The target is a DUF892 family protein from Verrucomicrobiota: MRDLTIYLNDHLAGSIGAMEMVEDLIETHRDKPLELLLKTLKADIQSDQRDLKLLMEALGVKESKVRKAGAWMAEKASRLKLRVADFGEPDLALLQSLETLSIGIMGKRLLWRTLEAAIAATVRAAGLDLTRLERRAVEQFELVEKQAFKIAQQIFVRDIHGQNKSGGC

The starting design is a 73-residue minibinder: SAEKIERNQRILRADFLRYVAQVKALVEELSPELSEDERKELREIGRAQIRRAYTIYRAGQAFLRRQLRRELQ

Computed backbone of the complex, before any changes:
Amino acid sequence: MRDLTIYLNDHLAGSIGAMEMVEDLIETHRDKPLELLLKTLKADIQSDQRDLKLLMEALGVKESKVRKAGAWMAEKASRLKLRVADFGEPDLALLQSLETLSIGIMGKRLLWRTLEAAIAATVRAAGLDLTRLERRAVEQFELVEKQAFKIAQQIFVRDIHGQNKSGGC
Amino acid sequence: SAEKIERNQRILRADFLRYVAQVKALVEELSPELSEDERKELREIGRAQIRRAYTIYRAGQAFLRRQLRRELQ
């Protein structure tokens, strides 16, 4: 149980960090097109957290208050770094935030796949639908990735065309 | 403009101070519920994160000071 306890608590802690990032992005994108995607993602992360907690309760795995608190502190410190980046290059800071979120979502996909590979019967007995959870993670990743590509295209093409246009009128 | 840069310096300072206060408050809030070993671990994590945030804060202020010098030149 020690390794499984650490594994599940580390993923739960990661979801705390992801939630804090999404909430900050919702606030900074109020009334902008990205807000709807971020609110949908927030709801999905909350649902995944509830399922993970349900599994942990069924297994008798106690949530680590220290790990959750540490994840919260680390994410808020990282948001300070992104604030500094916003002073210089806000579009790039947004791209980097979406990339971090994408990595977190793929980590969640790996959680579900690892549980399927190792203890599928136990997890399903706890009431989790591992197939649906994995599919939802892939869908969330694809939505976030599409937004990241859109932003990257807008800012990188602009940089290249600005450099190429230095000699023209 | 110089005014915008100075405003950003104030925002960054406020964000950093708020972060430090939030970390300290969370450590105090959770400590009564924790074992002695967990409290020690939480305090060590809190100190490490405040040091990290201070490094970020200083780098950010150095960046803004350079921008301000260019604006006033």
């Amino acid at each position: 149980m020690r390794d499984l306890t650490i594994y599940l608590n580390d993923h739960l802690a990661g979801s705390i960090g992801a939630m804090e990032m999404v909430e900050d992005l919702i606030e900074t994108h109020r009334d902008k097109p990205l807000e709807l995607l971020l609110k949908t993602l927030k709801a999905d992360i909350q649902s995944d957290q509830r399922d993970l907690k349900l599994l942990m309760e069924a297994l008798g795995v106690k949530e680590s208050k220290v790990r959750k608190a540490g994840a919260w502190m680390a994410e808020k410190a990282s948001r300070l770094k992104l604030r500094v980046a916003d002073f210089g290059e806000p579009d790039l800071a947004l791209l980097q935030s979406l990339e971090t979120l994408s990595i977190g979502i793929m980590g969640k996909r790996l959680l579900w796949r690892t549980l399927e590979a190792a203890i599928a019967a136990t997890v399903r007995a706890a009431g989790l639908d591992l197939t649906r959870l994995e599919r939802r993670a892939v869908e969330q990743f694809e939505l976030v990735e599409k937004q990241a590509f859109k932003i990257a295209q807008q800012i990188f093409v602009r940089d290249i065309h600005g450099q190429n246009k230095s000699g023209g009128c | 403009s110089a005014e915008k840069i100075e405003r950003n310096q104030r925002i960054l300072r406020a964000d950093f101070l708020r972060y430090v206060a939030q970390v300290k408050a969370l450590v105090e809030e959770l400590s009564p519920e924790l074992s002695e070993d967990e409290r020690k671990e939480l305090r060590e994590i809190g100190r490490a994160q405040i040091r990290r945030a201070y490094t970020i804060y200083r780098a950010g202020q150095a960046f803004l000071r350079r921008q301000l010098r260019r604006e006033l030149q």

The site is a helical stretch of the target from Lys65 to Gly88. It mixes nonpolar side chains (Val66, Trp72, Met73, Leu80, Val84, Phe87) with positive ones (Lys65, Lys76, Lys81, Arg83), and the binder lays two helices along it. All structures and binding outcomes here are predictions, with no affinity measurements behind them.

Each step makes replacements in the baseline, the best design so far. Replaced residues always belong to the binder, and their partners across the interface belong to the target.

Problem. Ile11, in helix 1, rests against the target's Arg83, and Glu38, in helix 2, against its Val66. Does changing Ile11 to Val and Glu38 to Asp weaken or strengthen the predicted association?

Solution. It does neither, and the starting design remains the baseline. Both shorter side chains still reach their partners, which may be why the trimming matters so little.

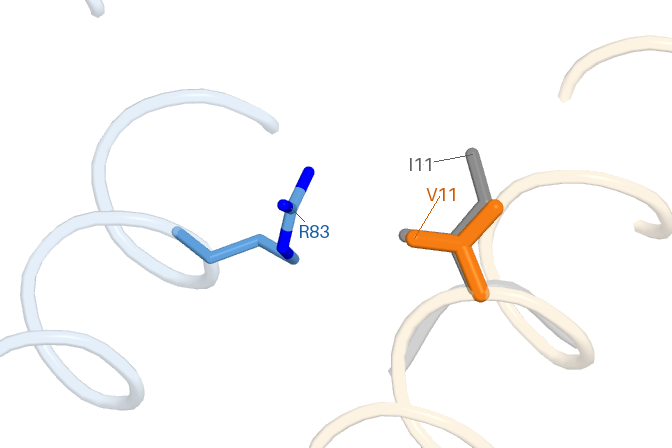
Ile11 to Val beside the target's Arg83, with the old side chain gray, the new one orange and the target blue. In every panel, a dashed line is a polar contact in that particular model; the text follows the consensus of the predictions, so the two can differ.

Problem. In helix 1, Phe16 grazes the target's Leu80, Val27 grazes its Met73, and Glu33 forms a salt bridge with its Lys65. Is the set Phe16 to Trp, Val27 to Ala and Glu33 to Lys harmful or helpful?

Solution. Neither, by prediction, so the baseline stands. Trp16 still only grazes Leu80, Ala27 loses steady contact, and Lys33 lies against Lys65 without a salt bridge. That bridge appears dispensable.

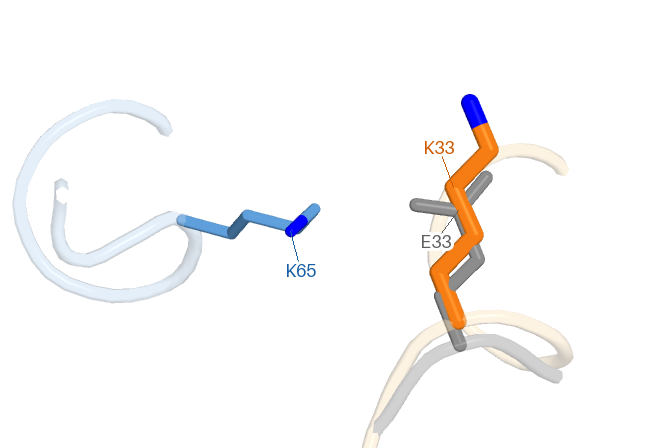
Glu33 to Lys beside the target's Lys65.

Problem. Suppose someone swaps Glu33 to Gln, Gln49 to Glu and Gln67 to Glu. Glu33 pairs with the target's Lys65, while in helix 2 Gln49 lies on its Met73 and Ala74 and Gln67 has no steady partner. Is that an upgrade?

Solution. No, it is predicted to be a wash, and nothing is kept. Gln33 hydrogen-bonds to Lys65, Glu49 retains both contacts, and Glu67 stays unengaged. The binder's Arg52 loses a hydrogen bond to the target's Ser78, but the similar shapes probably preserve the overall fit.

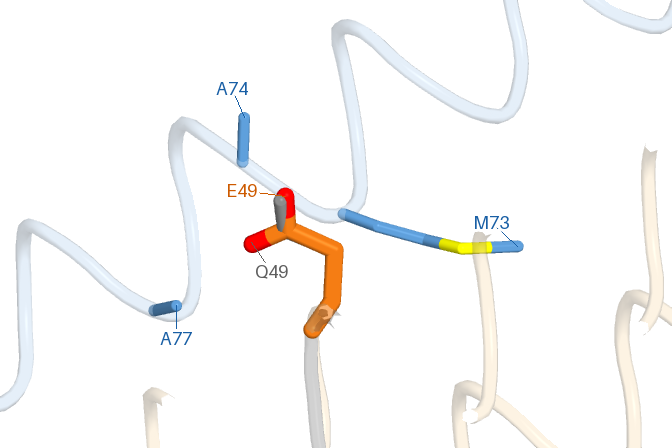
Gln49 to Glu near the target's Met73, Ala74 and Ala77.

Problem. Tyr19, in helix 1, covers the target's Met73, Lys76 and Ala77 and hydrogen-bonds to the Met73 backbone. In helix 2, Ile45 brushes the target's Val66, Gly70 and Met73, and Ala53 its Leu80. Predict the consequence of Tyr19 to Gln, Ile45 to Val and Ala53 to Ile.

Solution. Weaker engagement is expected, so the baseline holds. Gln19 contacts only Lys76, bonding to its backbone, while Val45 and Ile53 touch the target lightly. Some contacts form elsewhere, but the binder's Glu38 leaves Val66 and its Arg52 loses a bond to the Ala74 backbone. Redistributing bulk may shift how the helices sit, though no single replacement can be blamed.

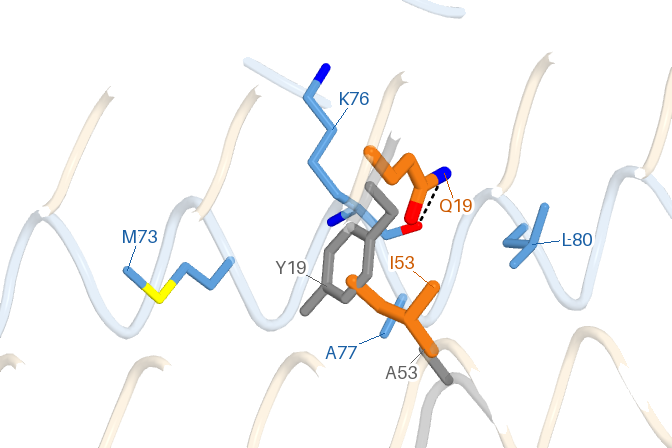
Tyr19 to Gln and Ala53 to Ile among the target's Met73, Lys76, Ala77 and Leu80.

Problem. Glu33 bridges to the target's Lys65, and Asp37, in helix 2, has no lasting contact. After Glu33 to Gln and Asp37 to Ala, does predicted binding go down?

Solution. No, it stays level, and the baseline is unchanged. A neutral hydrogen bond from Gln33 to Lys65 seems to serve as well as the charged pair.

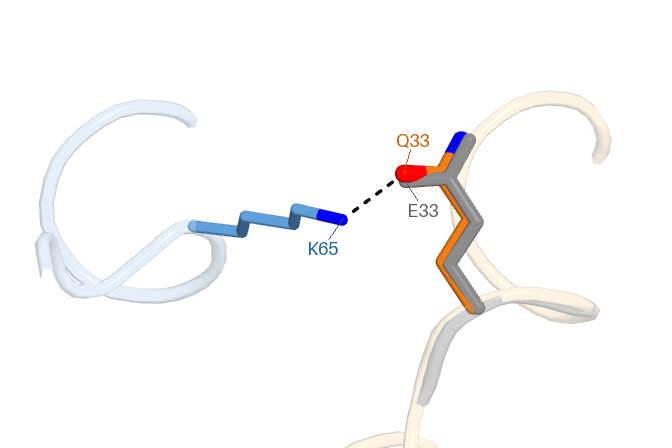
Glu33 to Gln beside the target's Lys65.

Problem. Ile56, in helix 2, sits against the target's Leu80 and Lys81. Does Ile56 to Val weaken or strengthen the modelled association?

Solution. It does neither, so Ile56 stays. Valine is also branched and nonpolar and keeps both contacts, which apparently suffices even though the binder's Arg52 loses its bond to the target's Ala74 backbone.

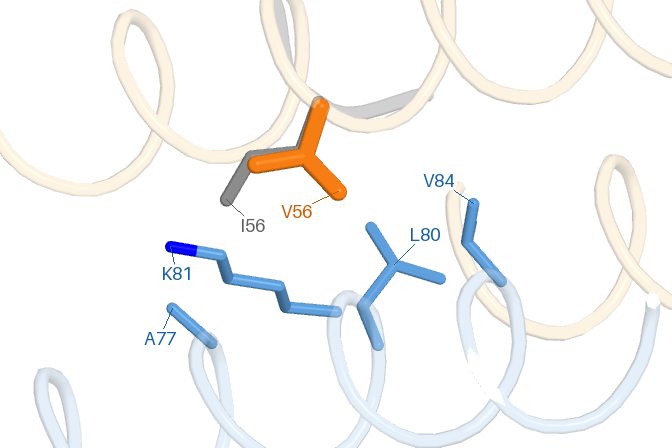
Ile56 to Val among the target's Ala77, Leu80, Lys81 and Val84.

Problem. Tyr19 spans the target's Met73, Lys76 and Ala77, and Gln49 meets its Met73 and Ala74. Is Tyr19 to Thr with Gln49 to Glu harmful or helpful?

Solution. Helpful, according to the prediction, and both enter the baseline. Thr19 gives up the backbone bond to Met73 and touches the target's Lys76 and Leu80. Glu49 keeps its partners, and the binder's Ile45 settles onto Met73. Removing the large ring may let helix 2 fit more closely, although Glu49 could share the credit.

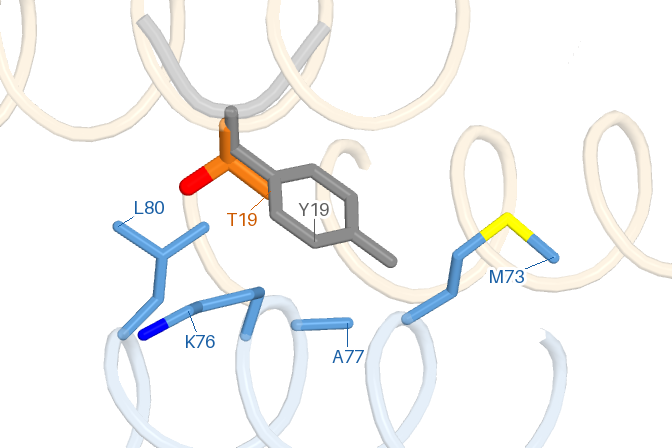
Tyr19 to Thr among the target's Met73, Lys76, Ala77 and Leu80.

Problem. Glu49 now lies on the target's Met73 and Ala74. Would Glu49 to Trp be an upgrade for binding?

Solution. No, it is a predicted downgrade, and Glu49 stays. Trp49 adds contact with the target's Ala77, but the binder's Ile45 comes off Met73 and its Arg52 sits near the target's positive Lys81. The ring probably crowds this region, and losing a negative charge may leave that repulsion less well offset.

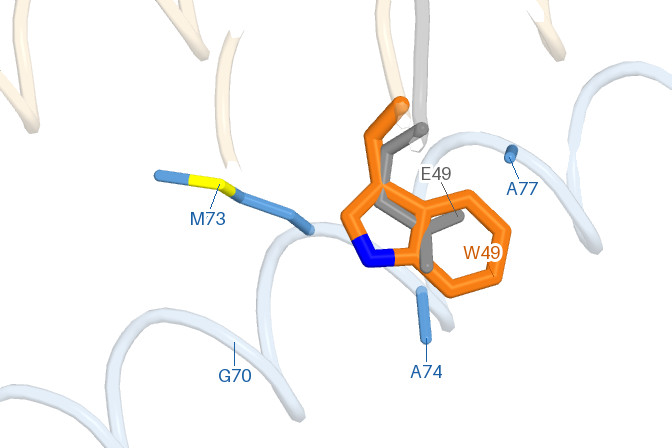
Glu49 to Trp near the target's Gly70, Met73, Ala74 and Ala77.

Problem. Phe63, late in helix 2, lies over the target's Gly88. Predict the consequence of Phe63 to Trp for target engagement.

Solution. Stronger engagement is expected, and Trp63 joins the baseline. It reaches the target's Phe87 as well as Gly88. Glycine has no side chain, which likely leaves room for the broad indole to cover the backbone and meet the neighboring ring.

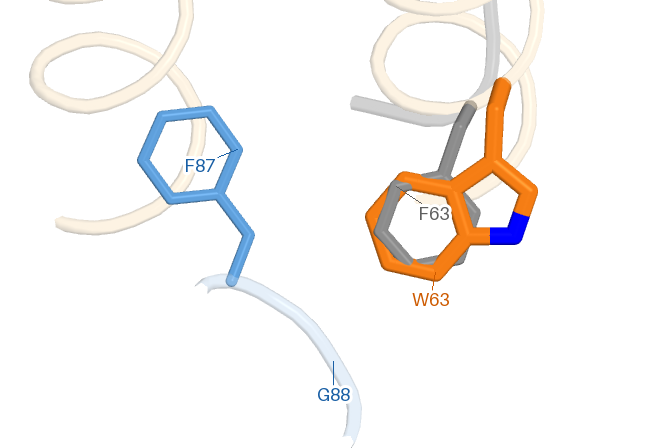
Phe63 to Trp beside the target's Phe87 and Gly88.

Problem. Asp15, in helix 1, forms a salt bridge with the target's Arg83, as Glu33 does with its Lys65. After Asp15 to Glu and Glu33 to Gln, does predicted binding fall?

Solution. No, it holds steady, and neither is adopted. Glu15 keeps the bridge and also leans on Arg83, while Gln33 hydrogen-bonds to Lys65. Both target charges still have partners, which may explain the tie.

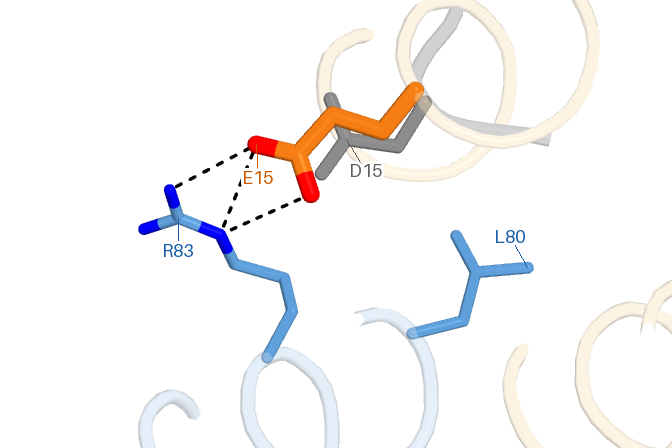
Asp15 to Glu near the target's Leu80 and Arg83.

Problem. Phe16 now rests on the target's Leu80. In helix 2, Glu41 touches its Val66 and Gly46 skims its Met73. Do Phe16 to Tyr, Glu41 to Lys and Gly46 to Ala weaken or strengthen the computed association?

Solution. They do neither, leaving the baseline as it is. Tyr16 and Lys41 keep the old contacts. Ala46 presses on Met73 while the binder's Ala53 comes off the target's Ala77, so gain and loss may cancel.

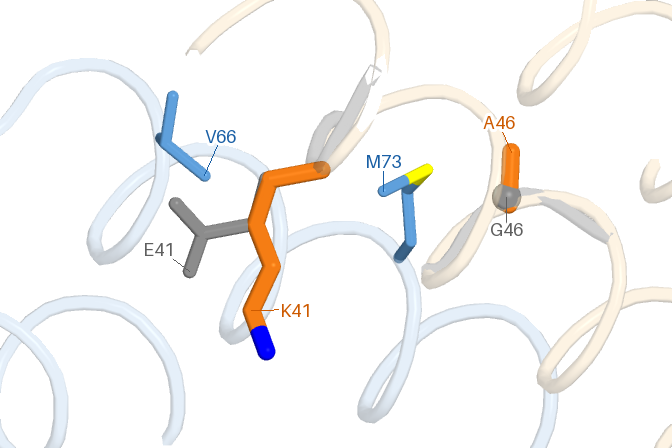
Glu41 to Lys and Gly46 to Ala near the target's Val66 and Met73.

Problem. Asp15 pairs with the target's Arg83, and Glu41 touches its Val66. Is Asp15 to Glu with Glu41 to Lys harmful or helpful?

Solution. Neither, as modelled, and the baseline stands. Glu15 bridges to Arg83 and lies along it, while the binder's Ile11 loses touch with it. Lys41 still meets Val66, a nonpolar partner that is presumably indifferent to the sign of the charge.

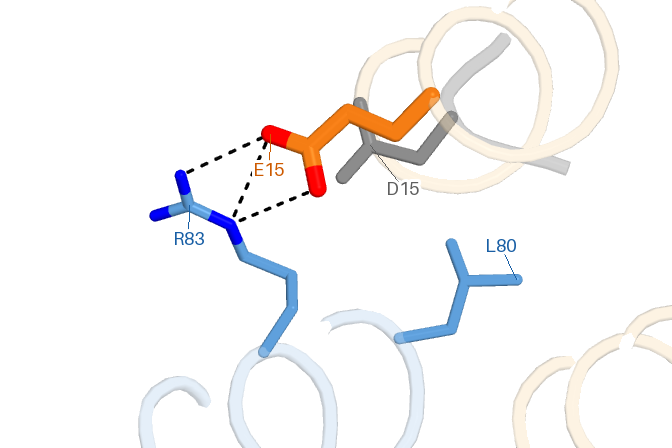
Asp15 to Glu with the target's Leu80 and Arg83.

Problem. Suppose someone changes Thr19 to Tyr, Glu28 to Ala and Gln67 to Lys. Thr19 touches the target's Lys76, whereas Glu28 in helix 1 and Gln67 in helix 2 have no steady partners. Is that an upgrade?

Solution. No, a downgrade is predicted, and all three are dropped. Tyr19 regains its original contacts, and Lys67 brushes the target's Phe87 and Gly88. However, the binder's Phe16, Ile45 and Arg52 lose their respective contacts with the target's Leu80, Met73 and Ser78. Tyrosine seems to gain at its neighbors' expense, though it is not tested alone.

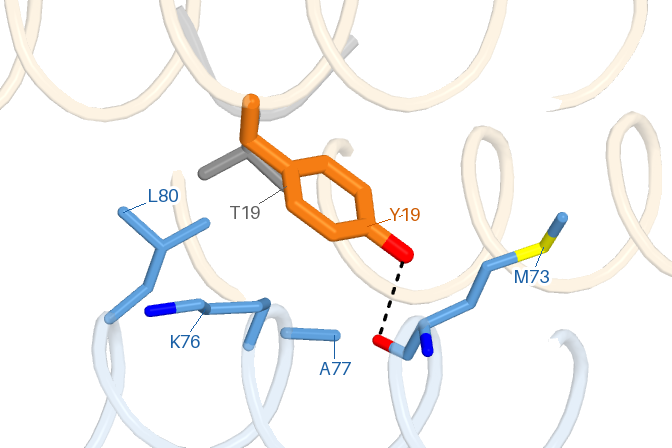
Thr19 to Tyr among the target's Met73, Lys76, Ala77 and Leu80.

Problem. Asp15 still bridges to the target's Arg83. Predict the consequence of Asp15 to Glu by itself.

Solution. No change in engagement is expected, so Asp15 stays. Glu15 keeps the bridge and adds packing against Arg83, suggesting that either length of acid will do.

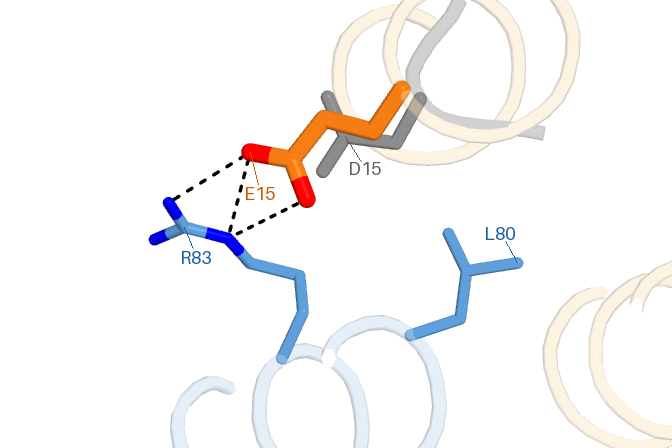
Asp15 to Glu alongside the target's Leu80 and Arg83.

Problem. Phe16 and Val23, in helix 1, rest on the target's Leu80 and Met73 respectively, and Glu41 rests on its Val66. After Phe16 to Tyr, Val23 to Thr and Glu41 to Lys, does predicted binding go down?

Solution. No, it goes up, and all three enter the baseline. Tyr16 and Thr23 keep the same partners, Lys41 only skims Val66, and the binder's Ala53 leaves the target's Ala77. These contacts do not explain the gain. Tyr16 and Lys41 make no difference alongside Ala46, which hints at Thr23 without isolating it.

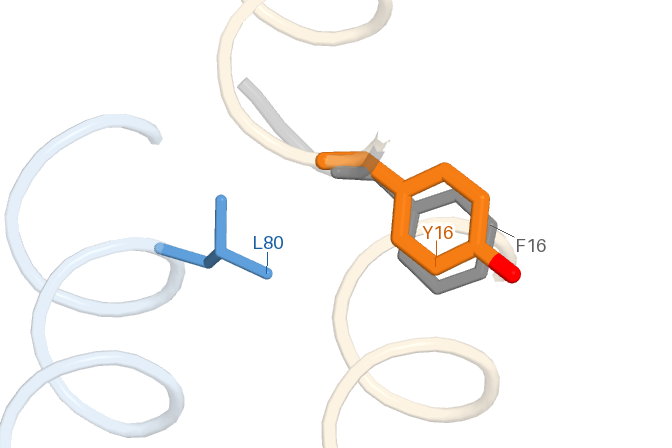
Phe16 to Tyr beside the target's Leu80.

Problem. Tyr16 touches the target's Leu80, Leu26 in helix 1 nestles against its Ala69 and Trp72, and Glu49 meets its Met73 and Ala74. Do Tyr16 to Met, Leu26 to Ser and Glu49 to Val weaken or strengthen the predicted association?

Solution. They weaken it greatly and are discarded. Met16 keeps Leu80, Ser26 touches Trp72 and Met73 but not Ala69, and Val49 loses Ala74, as does the binder's Arg52. A small polar serine probably covers this nonpolar patch poorly, though the other replacements may also contribute.

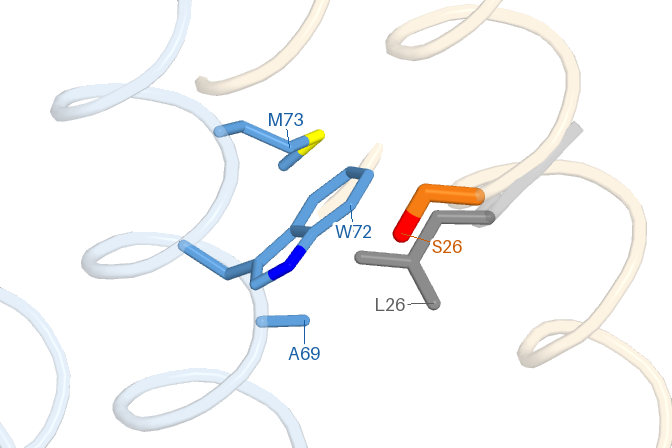
Leu26 to Ser near the target's Ala69, Trp72 and Met73.

Problem. Leu34, in the loop, lies on the target's Lys65 and Val66. In helix 2, Glu38 also meets Val66, and Leu64 meets the target's Phe87. Is the set Leu34 to Gln, Glu38 to Asp and Leu64 to Tyr harmful or helpful?

Solution. Very harmful, by prediction, so the baseline holds. Gln34 retains only Val66, which Asp38 scarcely reaches. Tyr64 touches Phe87 and hydrogen-bonds to the target's Arg83 backbone, but the binder's Ile11 and Leu12 both lose Phe87. Since Asp38 is tolerated in the first step, disturbed packing from replacing one or both leucines is the likelier cause.

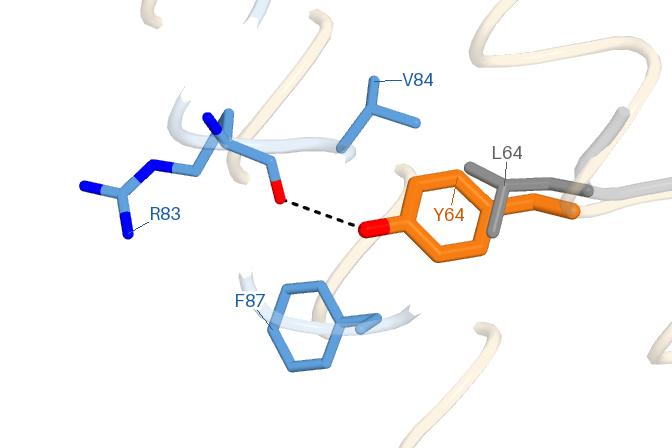
Leu64 to Tyr near the target's Arg83, Val84 and Phe87.

The best design overall carries Phe16 to Tyr, Tyr19 to Thr, Val23 to Thr, Glu41 to Lys, Gln49 to Glu and Phe63 to Trp. It is predicted to bind far better than the start, with a confidently modelled interface.

Its sequence is: SAEKIERNQRILRADYLRTVAQTKALVEELSPELSEDERKKLREIGRAEIRRAYTIYRAGQAWLRRQLRRELQ

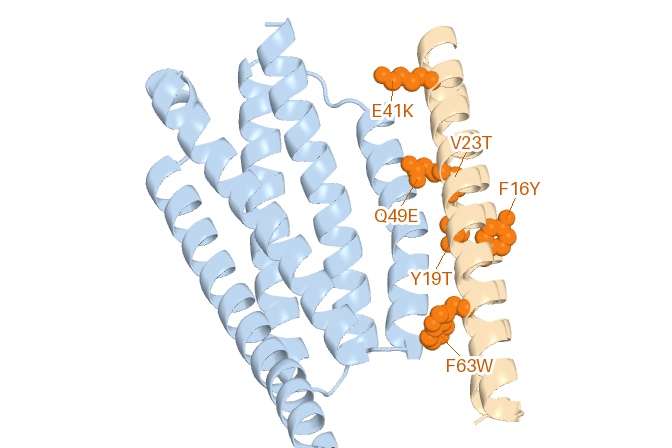
The final complex, with the target pale blue, the binder pale orange and side chains that differ from the start as orange spheres.

The predictions favor nonpolar cover at both ends of the site. At one end, the binder's Ile11, Leu12, Trp63 and Leu64 gather around the target's Phe87, and Trp63 is the only gain traced to a single replacement. At the other, the binder's Leu26 covers the target's Ala69 and Trp72, and Leu34 covers its Lys65 and Val66. Sets that put polar groups at binder positions 26, 34 or 64 fare far worse.

In the middle, around the target's Met73, the predictions favor modest bulk: threonine at binder positions 19 and 23, with Ile45 and Glu49 alongside and Arg52 hydrogen-bonding to the target's Ala74 and Ser78. Nearby, the target's Leu80 takes an aromatic ring at binder position 16 and isoleucine or valine at 56. Either acid at position 15 suits the target's Arg83, while the charges at 33 and 41 seem negotiable. Large rings at 19 and 49 are best avoided, since they make more contacts of their own but appear to loosen the packing around them.